The target is a cyclophilin-like fold protein from Staphylococcaceae.

Target sequence: MSKVTFTIDSITFSANIFDNVTSQYLLEKLPLSITMHDLNNNEKYHDFNDAFPTNMQEIKHIHKGDIMLYQDSYLVIFYKSFTTTFSYTPVGTITHPDSLDVLNSISDVDITIKSLS

Starting minibinder: MTREEREEEFREMKKQFRRMASSLSDEKRKEAEELLYELRIALMNGSSDEEIEEIISKLEKVMA

Predicted complex (target, then binder):
């Protein structure tokens, strides 16, 4: 697994990124500064406008801290746990997911993503 | 239509948008982006076929 950081304002979240082709495509784009939007009060997402390689899977159970790709261009960070019927490509997980509670009740966030080598 | 069929339809609309984005005016590109956002929301929230088809119709018109 590769390690990255997500920084929102002065708060940094560490993540482990899986070893798959989808995740490697993301890592090749780092460092990034992006705006993420809220959907359904359980995810922050960014639409990259270009297609990633995908391996969509039925996840069923989303866990707080999961990082997924929805379809081929939506990077998603889930900050709540819930069940879903939608398919995603797994990308990684936030190491300490309880720290994500700060994302509740926030709409748009600016996030900087950097590799930890 | 099933949820899976709607997800594939959304994926195809997104692919079409990517192919056409550079040929759209700035105004039409922004309008298409807003409609794609609305389409994702409608899909995730289980909106009716009629609501989804209305968004798709508007999107097709913008990209025509």
């Amino acid at each position: 697994m590769s390690k990255v950081t997500f920084t929102i304002d002065s708060i940094t979240f560490s993540a482990n990124i899986f070893d798959n082709v989808t995740s490697q495509y993301l890592l090749e784009k780092l460092p990034l500064s992006i705006t993420m939007h809220d959907l359904n009060n359980n995810e922050k997402y960014h639409d990259f406008n270009d297609a990633f390689p995908t391996n969509m899977q039925e996840i069923k159970h989303i866990h707080k801290g999961d990082i997924m790709l929805y379809q081929d261009s939506y990077l998603v960070i889930f900050y709540k746990s819930f069940t879903t019927t939608f398919s995603y490509t797994p990308v990684g997980t936030i190491t300490h997911p309880d720290s994500l509670d700060v994302l509740n009740s926030i709409s748009d966030v600016d996030i900087t993503i950097k590799s930890l080598s | 239509m099933t949820r899976e069929e709607r997800e594939e339809e959304f994926r195809e609309m997104k692919k079409q948008f990517r192919r056409m984005a550079s040929s759209l005016s700035d105004e039409k590109r922004k309008e298409a982006e807003e409609l794609l956002y609305e389409l994702r929301i409608a899909l995730m929230n289980g909106s009716s076929d009629e609501e989804i088809e209305e968004i798709i119709s508007k999107l097709e018109k913008v990209m025509a």

Every structure and every verdict on binding here is computed, not measured.

The first mutant is F17Y, at a helix 1 position with no steady target contact. It ranks better and becomes the best design so far. Y17 makes no steady contact either, so the interface does not explain the gain.

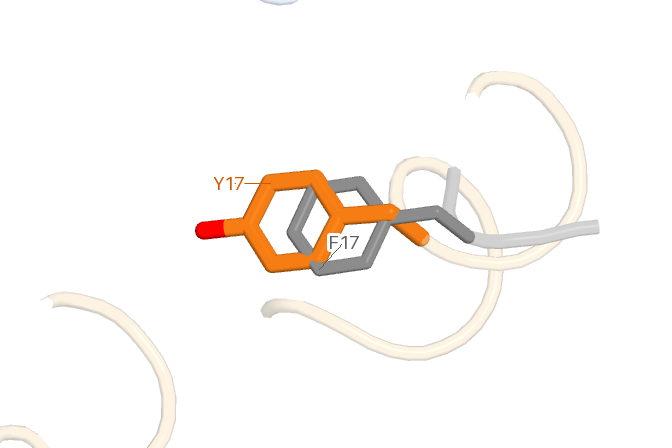
F17Y, with no target residue near enough to draw; close-ups show old side chains in gray, new ones in orange and target residues in blue. Dashes in these pictures mark polar contacts in a single prediction; some don't hold up in repeat predictions, and the text doesn't count them.

M44R replaces a helix 2 methionine that rests against target L39, Y70 and F86. Predicted affinity falls sharply, and no reliable pose emerges. A positive charge may be hard to accommodate on this hydrophobic patch while binder R40 sits one turn away.

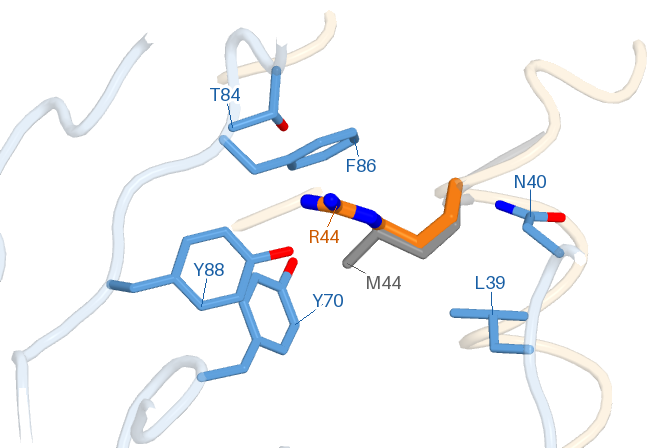
M44R laid onto the earlier design's pose, with target L39, N40, Y70, T84, F86 and Y88.

In R11A/K14R/R40N, binder R11 only grazes target M56 and Q71, K14 pairs with target D47 and leans on Y74, and R40 pairs with target E43 while lying against Y45, Y70 and Y74. The mutant ranks far worse, with an uncertain placement. Shortening residue 40 could uncover those tyrosines, but the three effects cannot be separated.

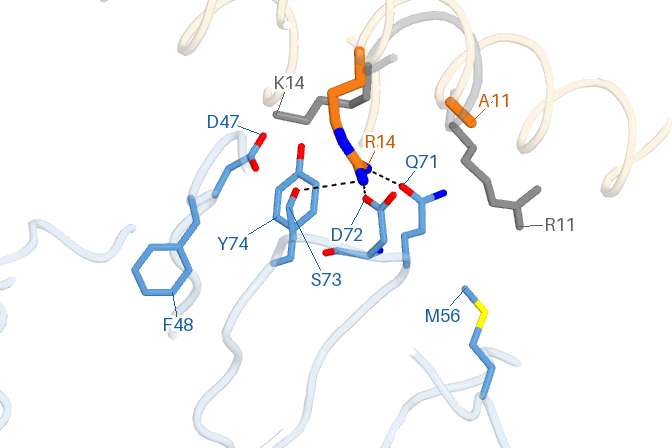
K14R and R11A near target D47, M56, Q71, D72 and Y74.

R18L/R40I/M44W changes R40 and M44, with the contacts just described, and binder R18, which forms a salt bridge with target D72, hydrogen-bonds to the N49 backbone and touches N49, D50 and A51. It comes out behind in the prediction and cannot be placed confidently. Lost polar contacts or tryptophan's bulk could each contribute.

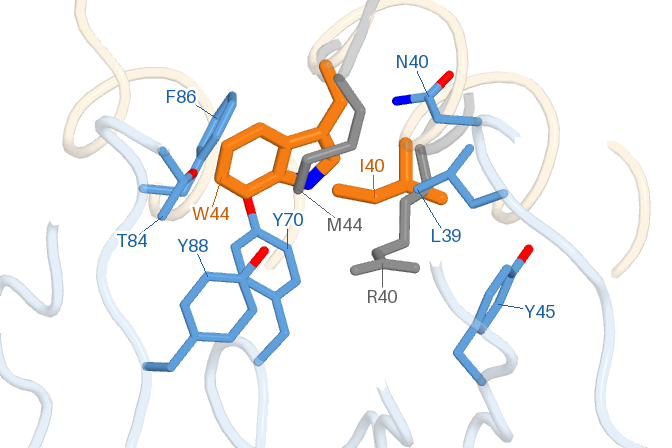
M44W and R40I laid onto the earlier pose, near target L39, Y45, Y70 and F86.

R11L swaps the arginine that skims target M56 and Q71. Predicted affinity rises substantially, making this the best design so far. L11 settles against Q71. A compact, helix-friendly hydrophobic residue probably fills this spot better than a flexible charge with no partner.

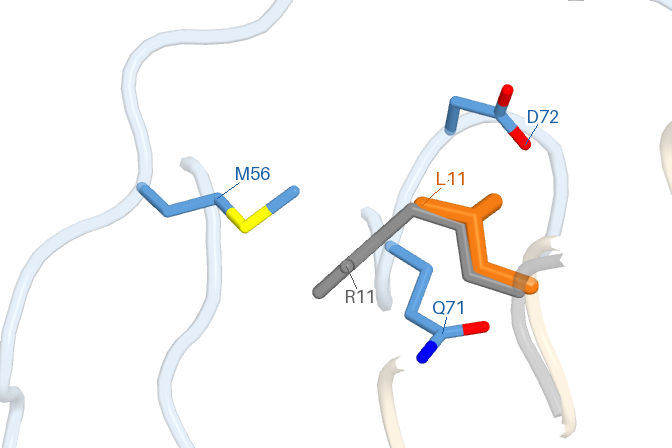
R11L with target M56, Q71 and D72.

R3Y/L11Q/R40G alters binder R3, which hydrogen-bonds to the side chain and backbone of target T85 and lies along T85 and F86. It also replaces L11, against target Q71, and R40, against target E43, Y45 and Y74. The combination is predicted to be highly damaging and yields no dependable pose. Glycine may both leave a gap and loosen helix 2, though the other mutations could share the blame.

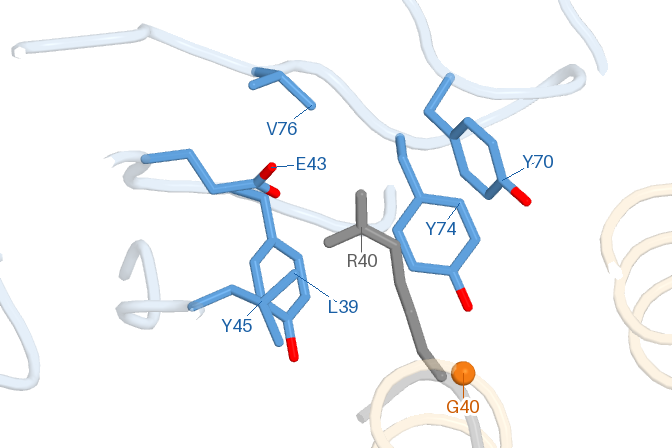
R40G laid onto the earlier pose, near target E43, Y45, Y70 and Y74.

M13L changes a helix 1 residue without steady target contact. The mutant ranks worse. L13 also stays off the target, and binder R40 gains contact with target Y70, so the contacts leave the loss unexplained.

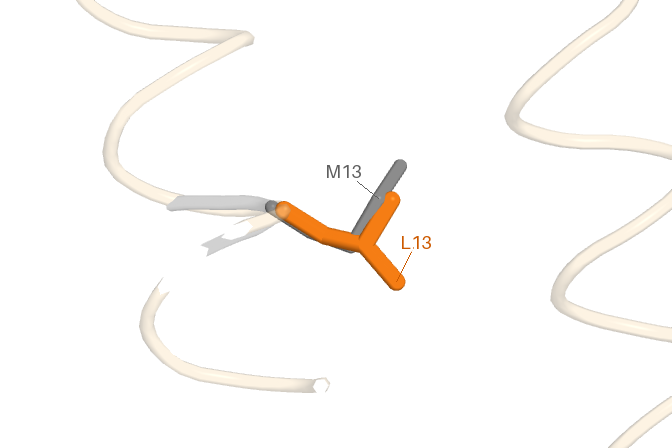
M13L, with no target residue close enough to show.

F10Y adds a hydroxyl to the helix 1 ring that sits against target Q71 and Y74. This is predicted to be strongly deleterious. Y10 keeps those contacts and even hydrogen-bonds to Y74. The new bond may not repay the cost of stripping water from the hydroxyl and fitting it into the interface.

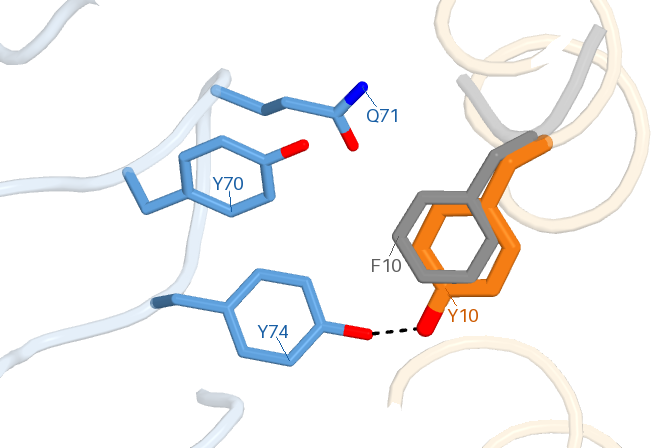
F10Y with target Y70, Q71 and Y74.

F10L/L11F/M44Q replaces three hydrophobic binder residues: F10 against target Q71 and Y74, L11 against Q71, and M44 against L39, Y70 and F86. Predicted affinity drops steeply, and the binding mode is unresolved. Reshaping helix 1's contact face and shortening residue 44 may both spoil the fit, but neither is tested alone.

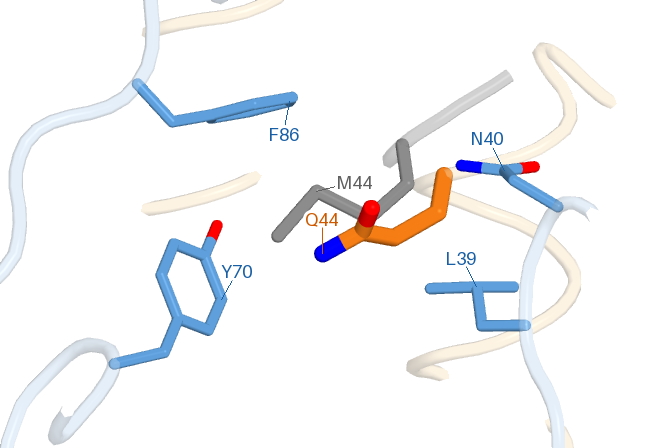
M44Q with target L39, N40, Y70 and F86.

R40F exchanges the arginine that pairs with target E43 and contacts Y45 and Y74. It is predicted to be neutral and is not kept. F40 lies against target Y45, Y70 and Y74. Elsewhere, binder L11, K14 and R18 gain contacts, while binder Y37 leaves target Y45. Aromatic packing appears to roughly offset the lost salt bridge.

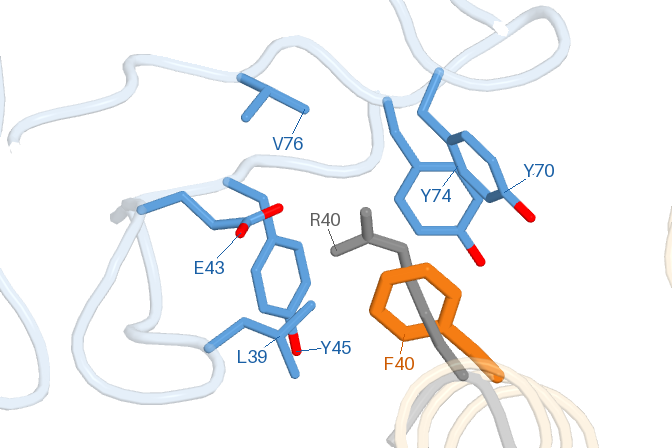
R40F among target L39, E43, Y45, Y70, Y74 and V76.

N45T replaces the helix 2 asparagine that hydrogen-bonds to target N40. Predicted affinity falls. Binder T45 merely brushes target L39 and N40, suggesting that its short, branched side chain cannot reproduce the amide's bond.

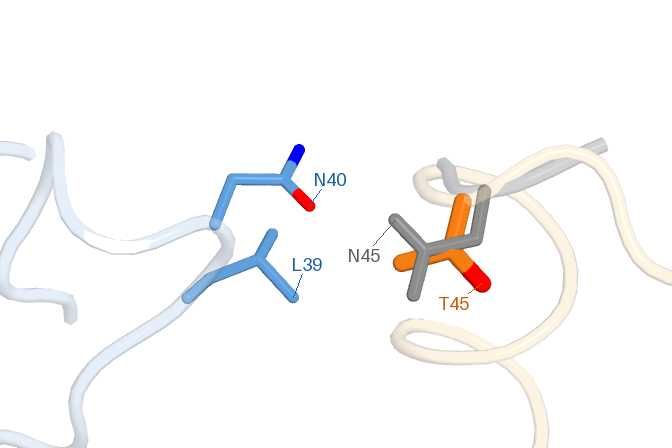
N45T with target L39 and N40.

L43F enlarges a helix 2 residue in faint contact with target Y70 and F86. It finishes far behind in the prediction, although binder F43 now packs against F86. The ring may crowd neighboring side chains or disturb the binder's own helix packing.

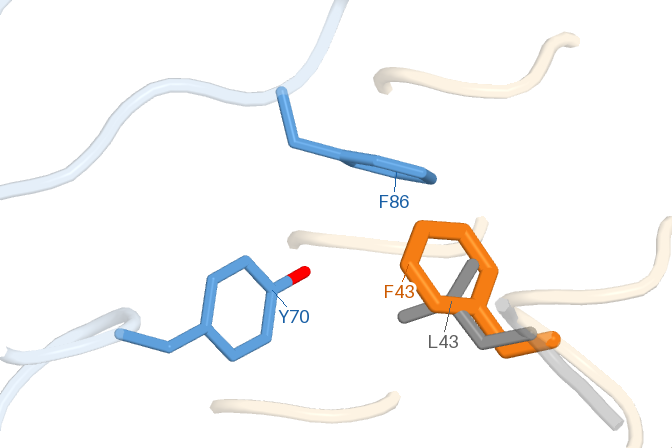
L43F with target Y70 and F86.

R40F/L43I/M44R changes three helix 2 residues: R40, against target E43, Y45 and Y74; L43, grazing Y70 and F86; and M44, against L39, Y70 and F86. The combination is predicted to be advantageous and becomes the best design so far. F40 covers target L39, Y45, Y70 and Y74, while I43 remains peripheral. R44 keeps methionine's contacts, takes over the salt bridge to target E43 and hydrogen-bonds to Y88.

Singly, R40F is neutral and M44R ranks far worse, so context matters. Removing R40 plausibly frees target E43 for R44 and avoids adjacent positive charges. However, L43I is never isolated, and the lone M44R mutant lacks L11.

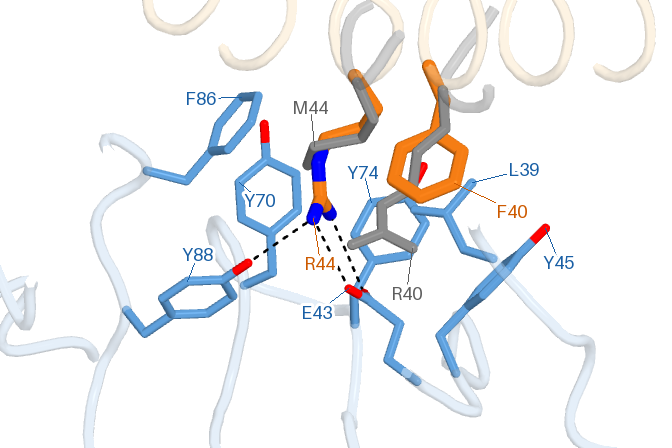
M44R and R40F with target L39, E43, Y45, Y70, Y74, F86 and Y88.

R18M replaces the helix 1 arginine that now pairs with target D72, hydrogen-bonds to S73 and the N49 backbone, and touches A51. It ranks worse. M18 contacts only N49, and although binder N45 regains its bond to target N40, F10 and L11 lose packing around target Q71. Arginine's polar network probably helps hold helix 1 in place.

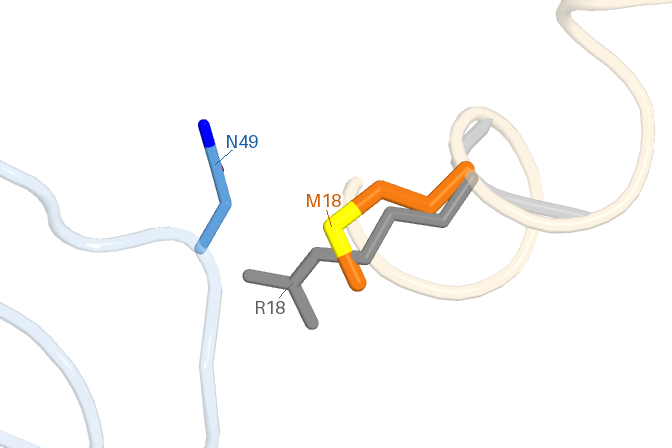
R18M beside target N49, with the old binder laid onto the new pose.

K30A/L36Q/E50K changes two helix 2 residues and one in helix 3, none in steady contact with the target. Predicted affinity rises, and this becomes the best design so far. The new residues also stay off the target. Contacts shift both ways: binder K14 regains target Y74 and binder N45 bonds to target N40, while F10 loses target Q71. The benefit is presumably indirect and cannot be assigned to one mutation.

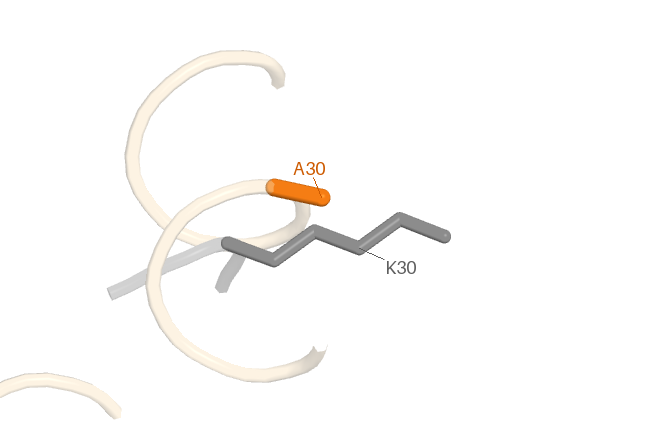
K30A, with no target residue within drawing range.

R3A/E7N/Y17K alters helix 1, where R3 grips target T85 and F86, E7 hydrogen-bonds to target Y70 and Q71 and packs against Y70 and F86, and Y17 grazes target N49. The mutant ranks far worse. A3 and K17 have no steady contacts, while N7 still bonds to Y70 and Q71 but misses F86. Releasing the target's T85–F86 loop is a plausible cause, though no mutation is isolated.

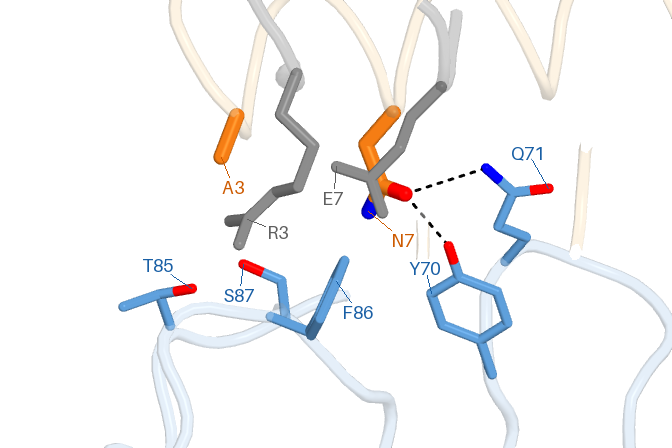
E7N and R3A with target Y70, Q71, T85, F86 and S87.

The best design overall carries R11L/F17Y/K30A/L36Q/R40F/L43I/M44R/E50K. It ranks far better than the start and has a confidently predicted interface.

Final sequence: MTREEREEEFLEMKKQYRRMASSLSDEKRAEAEELQYELFIAIRNGSSDKEIEEIISKLEKVMA

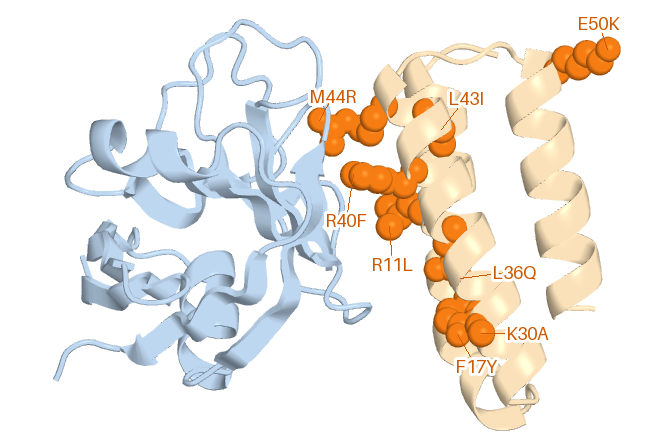
The final complex, with the target pale blue, the binder pale orange and side chains that differ from the start as orange spheres.

For this target, the predictions favor a hydrophobic center bordered by well-paired polar residues. In the center, they prefer phenylalanine at binder position 10 against target Y74, and leucine at 11 against Q71 and D72. Binder F40 covers target L39, Y45, Y70 and Y74, and is favored together with I43 and R44, whose long side chain crosses the hydrophobic patch to reach target E43 and Y88.

Around the border, they favor binder R18 for target D72, S73 and N49, and binder N45 for target N40. The modelled interface also relies on binder R3 at target T85 and F86, E7 at Y70 and Q71, and K14 at D47, although none of these is tested alone.

The predictions argue against a hydroxyl at binder position 10, a ring at 43, methionine at 18, threonine at 45 and arginines at both 40 and 44. They also disfavor every combination tried with a smaller residue at 40. An added contact does not guarantee a better ranking, and positions off the interface can move it either way.